# Designing an antibody Fv against Cmr5

The target was Cmr5, a protein associated with the CRISPR type III-B/RAMP module, from an Anaerolineales bacterium. The site was a largely helical surface rich in charged side chains, and the binder was an antibody Fv with heavy (VH) and light (VL) variable domains.

Target sequence, possibly one domain of the protein: MSEEKNAAIWQMEIERYTDQLVRDADQLLSEDRVKKIAGLRGTSQLNLLLGVARETSSVEVVRSWVFYQMGRRETRDAWKGTGFGAGLVKQFDKMAEWANDVCQKAYQEKRPEEVQRAHITFVRLFAGYAKRWYVARGGQE

Starting VH and VL sequences: VH: QVQLVESGGNVVQPGRSLRLSCTASGFTFSVSTMHWVRQAPDKGLEWVAIIRTNGFTKFYADSVKGRFTISRDNSKDTLYLQMNSLRAEDTAVYYCAKVTYGRNGLGGMGVWGQGTTVTVSS VL: DIQMTQSPSTLSASVGDRVTITCRASQSVFNSLAWYQQKPGKAPKLLIYKASTLQSGVPSRFSGSGSGTEFTLTISGLQPDDFATYYCQQDEELVTFGQGTKVEIK

All structures and effects on binding described here were computed, and none was tested by experiment. Numbering runs sequentially along each chain rather than following an antibody scheme, and binder residues are marked VH or VL.

In the starting model, VH Arg52 and VH Lys98 formed salt bridges with target Asp93 and Glu97, respectively, while VL Asp91 paired with target Lys90. VH Tyr101 and VH Leu106, both in the CDR-H3 loop, lay along the same stretch of helix.

Design 1. VH Asn104 to Leu, combined with VL Ser28 to Trp, greatly underperformed the starting design in silico. VH Asn104, in CDR-H3, had only grazed target Gln20 and Asp24, and VL Ser28, in CDR-L1, had just reached target Lys36. Afterward, the Fv could not be placed reliably on the target. Hydrophobic side chains may have suited these polar surroundings poorly, though the two effects could not be separated.

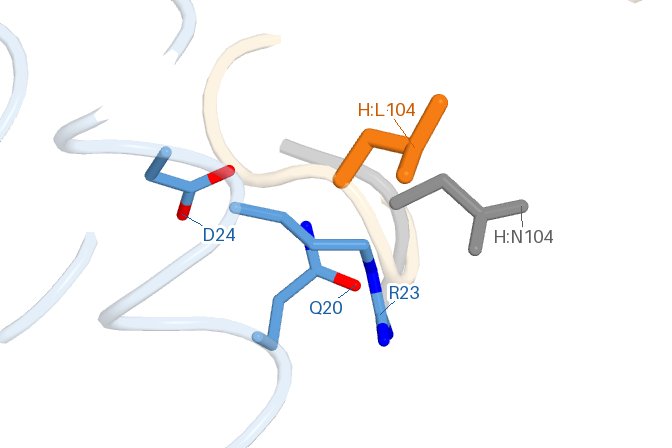
VH Asn104 to Leu, with the old side chain in gray, the new one in orange, and target Gln20, Arg23 and Asp24 in blue. In every panel, a dashed line is a polar contact in that particular model; the discussion ignores those that don't recur across predictions.

Design 2. VH Tyr101 to Asn and VH Leu106 to Phe were together predicted to impair binding severely. The tyrosine had rested against target Asp93, Lys94 and Glu97, and the leucine against target Lys90, Gln91 and Lys94. Even charged residues offer carbon atoms to pack against, so shrinking one partner and enlarging the other may have spoiled a close fit. No dependable binding arrangement emerged.

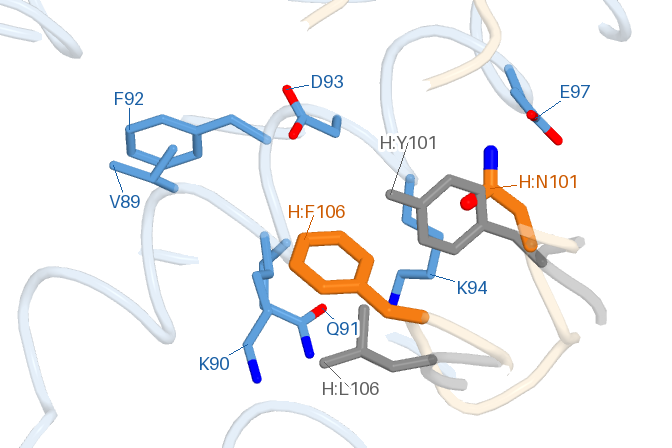
VH Tyr101 to Asn and VH Leu106 to Phe, with target Lys90, Gln91, Asp93, Lys94 and Glu97.

Design 3. VL Phe30 to Tyr was about level with the starting design by the score and was not kept. This CDR-L1 phenylalanine had leaned on target Asp32, Arg33 and Lys36. Tyrosine stayed against Arg33 and hydrogen-bonded to Lys36, while the backbone hydrogen bond between VH Arg103 and target Gln20 disappeared. The gains and losses may have roughly canceled.

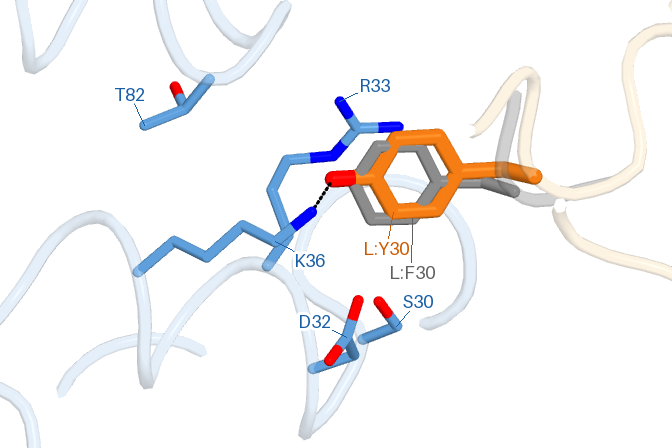
VL Phe30 to Tyr, with target Asp32, Arg33 and Lys36.

Design 4. With VH Lys98 to Gly, the Fv was far inferior to the starting design by the score. The lysine, at the base of CDR-H3, had formed a salt bridge with target Glu97, whereas glycine made no lasting contact. VH Val31 also lost its packing against target Asn100. The missing charge pair was the likeliest cause, although glycine could also have loosened the loop.

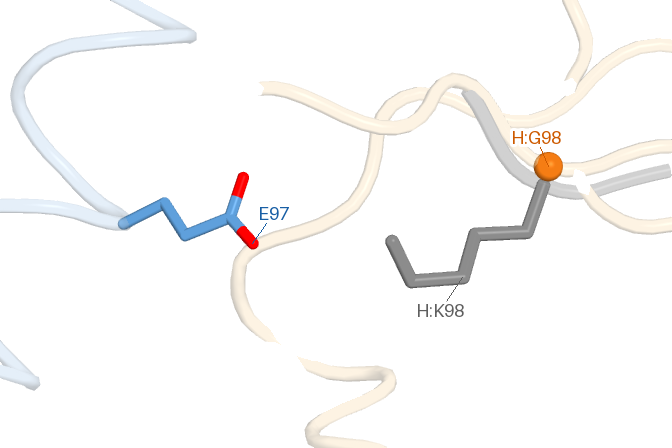
VH Lys98 to Gly, with target Glu97.

Design 5. The CDR-H2 substitutions VH Arg52 to Glu and VH Phe59 to Leu underperformed the starting design in silico. Arginine had packed against target Val89 and paired with Asp93, but glutamate put a negative charge beside that aspartate. Leucine did not maintain the phenylalanine's contact with target Phe67, and hydrogen bonds elsewhere to target Asp93 and Gln20 were lost. Charge repulsion and lost aromatic packing were both plausible causes.

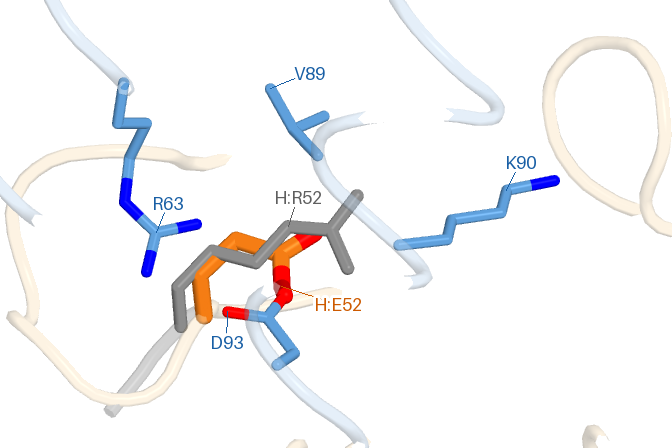
VH Arg52 to Glu, with target Arg63, Val89, Lys90 and Asp93.

Design 6. VL Ser32 to Tyr was predicted to improve binding over the starting design. This CDR-L1 serine had scarcely reached target Lys90. Tyrosine lay against target Gly83, Ala86, Gly87 and Lys90 and hydrogen-bonded to the backbone of both glycines. Small residues leave the main chain accessible, which probably suited a flat ring tipped with a hydroxyl. Other contacts shifted too: VH Thr28 gained a hydrogen bond to target Gln104, for example, while VH Thr33 lost one to target Asp93. This became the best design so far and the basis for further substitutions.

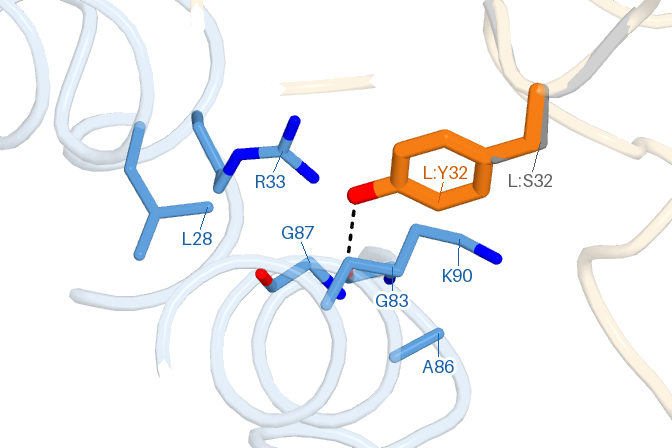
VL Ser32 to Tyr, with target Gly83, Ala86, Gly87 and Lys90.

Design 7. VL Tyr32 to Phe roughly matched the best design so far in silico. Phenylalanine lost both hydrogen bonds to the backbone but still covered target Ala86, Gly87 and Lys90. Because only the hydroxyl had been removed, the comparison suggested that ring packing supplied most of the benefit at this position. The tyrosine was retained.

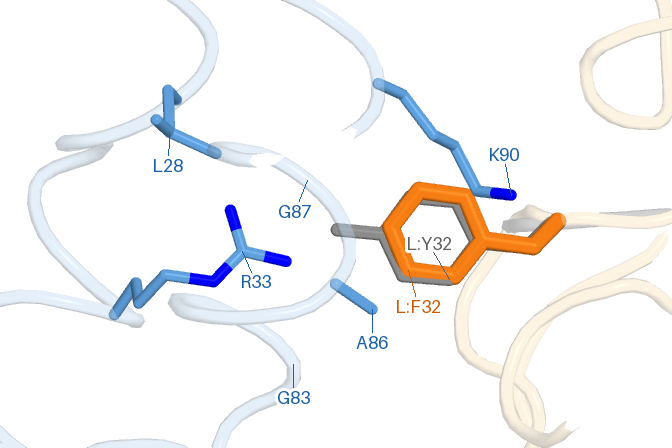
VL Tyr32 to Phe, with target Gly83, Ala86, Gly87 and Lys90.

Design 8. VH Lys98 to Ile was predicted to impair binding greatly relative to the best design so far. Isoleucine could not replace the salt bridge to target Glu97, and the Fv's placement became uncertain. With both glycine and a bulky hydrophobic residue faring badly here, the positive charge seemed to be what mattered.

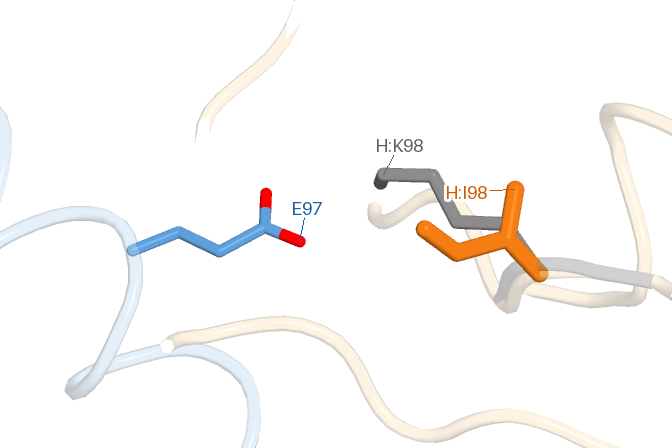
VH Lys98 to Ile, with target Glu97.

Design 9. Pairing VH Gly105 to Asp with VL Phe30 to Gln gave a design far inferior by the score to the best design so far. The CDR-H3 glycine had brushed target Asp24, Gln91 and Lys94, and the phenylalanine by now sat against target Gly81, Thr82 and Gly83. The new complex was too uncertain to interpret. Losing the ring, crowding CDR-H3 with a charged side chain, or both could have been responsible.

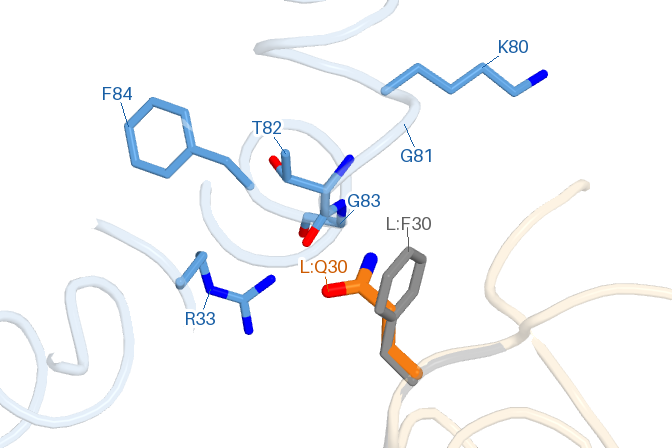
VL Phe30 to Gln, with target Gly81, Thr82 and Gly83.

Design 10. VH Val31 to Tyr, in CDR-H1, underperformed the best design so far in silico. Valine had fitted against target Ala96, Glu97 and Asn100. Tyrosine kept Asn100 and reached target Val115 but gave up Ala96 and Glu97. The ring was probably too large for the valine's place on the helix, and its longer reach did not compensate.

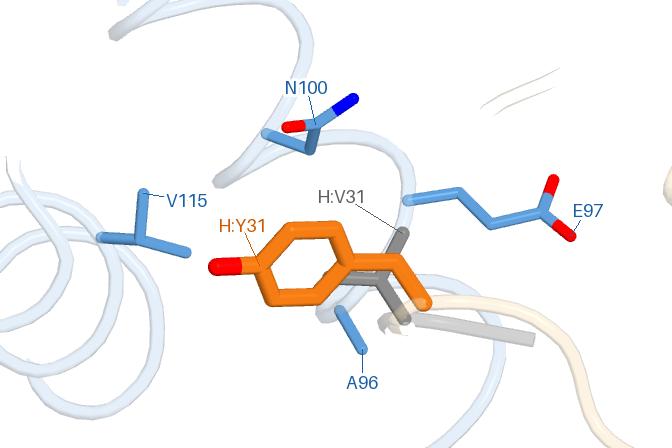
VH Val31 to Tyr, with target Ala96, Glu97, Asn100 and Val115.

Design 11. VH Arg52 to Asn with VH Gly105 to Asp was inferior by the score to the best design so far. Asparagine hydrogen-bonded to target Glu60 and removed a positive charge from beside target Arg63, but it forfeited the salt bridge to Asp93. The new aspartate only skimmed target Gln27 and Lys94. The lost bridge was a plausible cost, though it was not isolated. Since VH Asp105 allowed a defined complex here, it was probably not the sole problem in design 9.

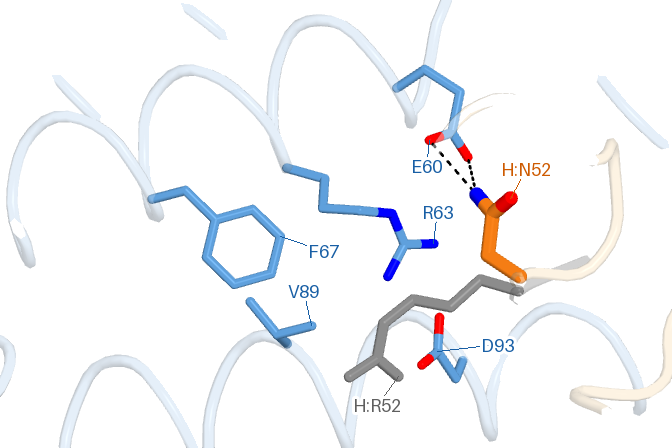
VH Arg52 to Asn, with target Glu60, Arg63 and Asp93.

Design 12. Together, VH Tyr101 to Ile and VH Asn104 to Arg underperformed the best design so far by a wide margin in silico. The tyrosine had spanned target Asp93, Lys94 and Glu97, and the asparagine had lightly touched target Asp24 and Gln27. Arginine might have been expected to pair with Asp24, yet no trustworthy placement was found. As in design 2, a second substitution obscured the cost of losing the tyrosine.

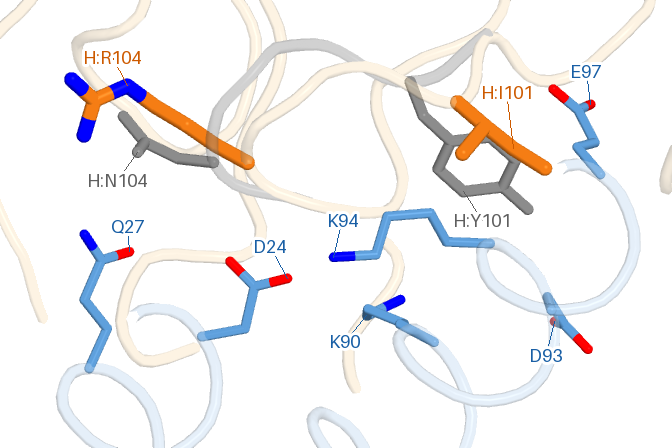
VH Tyr101 to Ile and VH Asn104 to Arg, with target Asp24, Gln27, Asp93, Lys94 and Glu97.

Design 13. VH Thr28 to Met left predicted binding about the same as in the best design so far and was not carried forward. This CDR-H1 threonine had hydrogen-bonded to target Asn100 and Gln104, whereas methionine kept only the packing against Asn100. Exposed hydrogen bonds compete with water, which may explain why these were dispensable.

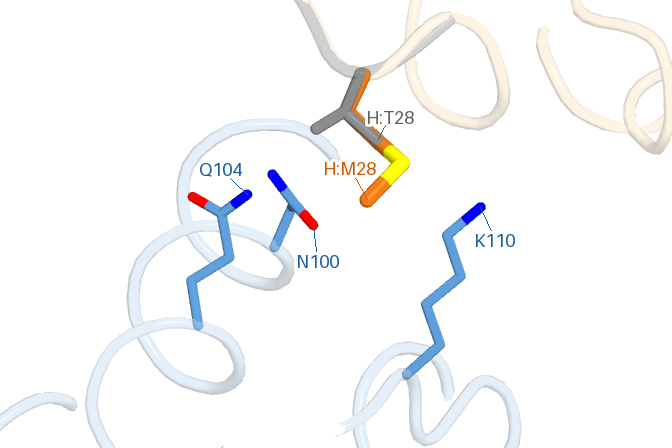
VH Thr28 to Met, with target Asn100, Gln104 and Lys110.

Design 14. VH Asn104 to Phe was far inferior by the score to the best design so far. The asparagine's faint contacts with target Asp24 and Gln27 did not explain why replacing it left the Fv without a reliable placement. Leucine and arginine here had also accompanied large losses, but this time the position was changed alone. A small polar residue may have been needed for the loop's shape or the available space.

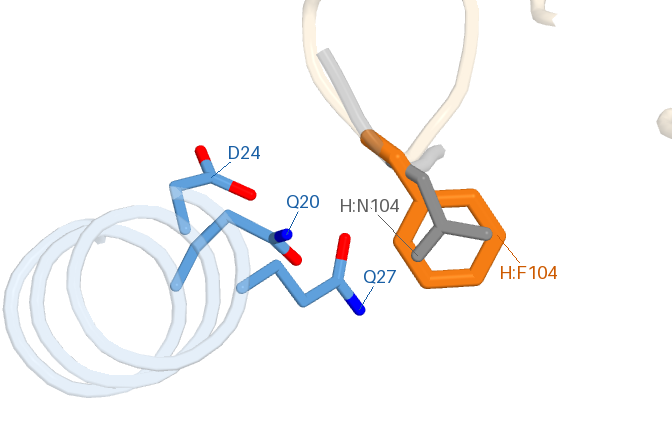
VH Asn104 to Phe, with target Gln20, Asp24 and Gln27.

Design 15. The adjacent substitutions VH Gly105 to Leu and VH Leu106 to Glu were predicted to impair binding sharply compared with the best design so far. The glycine had made only glancing contacts, and VH Leu106 had rested on target Lys90. Despite the nearby target lysines, adding glutamate yielded no convincing complex. The loop may have needed glycine's flexibility, leucine's nonpolar surface, or both.

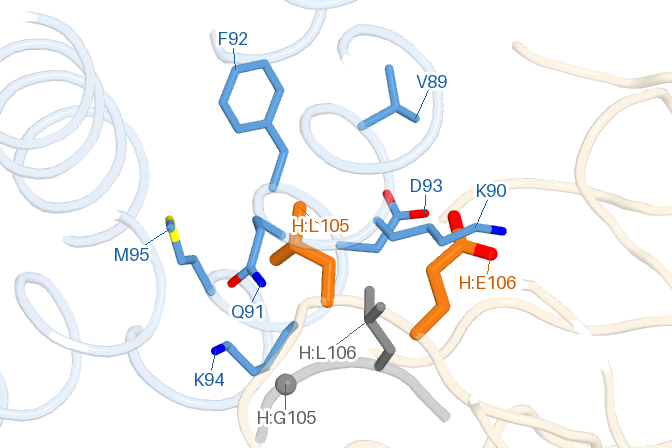
VH Gly105 to Leu and VH Leu106 to Glu, with target Lys90, Gln91 and Lys94.

Design 16. VH Gly55 to Glu with VH Arg103 to Asp outperformed the best design so far in silico, and both were kept. VH position 55, in CDR-H2, had no consistent target contact before or after. In CDR-H3, aspartate preserved the backbone hydrogen bond to target Gln20 while removing a positive charge near target Arg23. Meanwhile, VH Arg52 traded its contact with target Arg63 for packing against Val89, and VH Thr53 gained a hydrogen bond to Arg63 and packing against target Asp93. Reduced charge repulsion was a reasonable explanation, but neither substitution was tested alone.

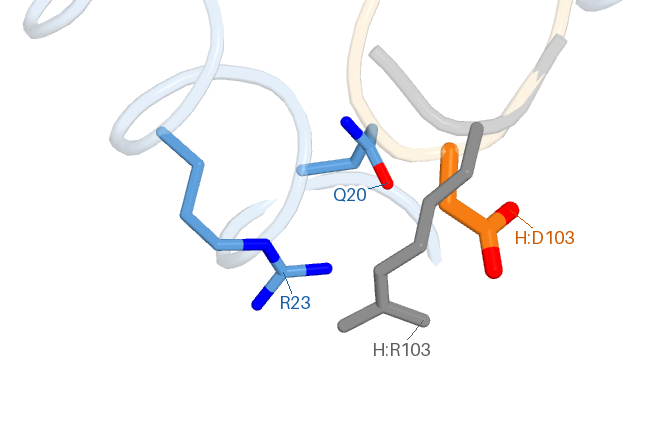
VH Arg103 to Asp, with target Gln20 and Arg23.

Design 17. VH Ser32 to Asn, in CDR-H1, was predicted to impair binding relative to the best design so far. Both side chains only grazed target Glu97, so local contacts did not explain the result. Elsewhere, VH Arg52 was again close to target Arg63, VH Thr53 lost its hydrogen bond to that residue, and VH Thr28 lost its bond to target Gln104. The larger side chain may have nudged the neighboring loops.

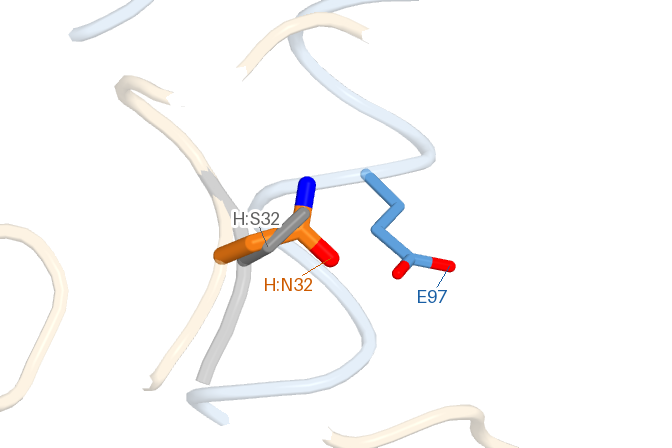
VH Ser32 to Asn, with target Glu97.

The overall best was design 16, which carried VL Ser32 to Tyr, VH Gly55 to Glu and VH Arg103 to Asp. It was far superior to the starting design by the score, and its interface was predicted with confidence.

Final VH and VL sequences: VH: QVQLVESGGNVVQPGRSLRLSCTASGFTFSVSTMHWVRQAPDKGLEWVAIIRTNEFTKFYADSVKGRFTISRDNSKDTLYLQMNSLRAEDTAVYYCAKVTYGDNGLGGMGVWGQGTTVTVSS VL: DIQMTQSPSTLSASVGDRVTITCRASQSVFNYLAWYQQKPGKAPKLLIYKASTLQSGVPSRFSGSGSGTEFTLTISGLQPDDFATYYCQQDEELVTFGQGTKVEIK

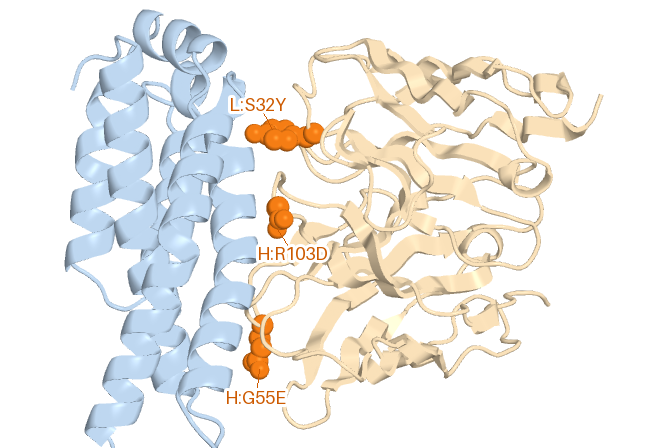
The whole final complex, with the target in pale blue, the binder in pale orange and the side chains that differ from the start as orange spheres.

The predictions favored a binder that matched the charges along the target helix from Lys90 to Glu97 while packing closely against it. The clearest requirement was a positive side chain, VH Lys98, opposite target Glu97. Paired substitutions also supported, less directly, VH Arg52 opposite target Asp93, an aromatic VH Tyr101 and an aliphatic VH Leu106. At VL position 32, either tyrosine or phenylalanine suited the patch around target Ala86 and Gly87, and either ring also served at VL position 30. Acidic residues at VH positions 55 and 103 were favored as a pair, while VH position 28 tolerated the loss of its hydrogen bonds.

The predictions argued against removing the salt bridges to target Asp93 and Glu97, and against enlarging VH Val31, VH Ser32, VH Asn104 or, less certainly, VH Gly105. Several of these small residues hardly touched the target, yet the models favored leaving them as they were.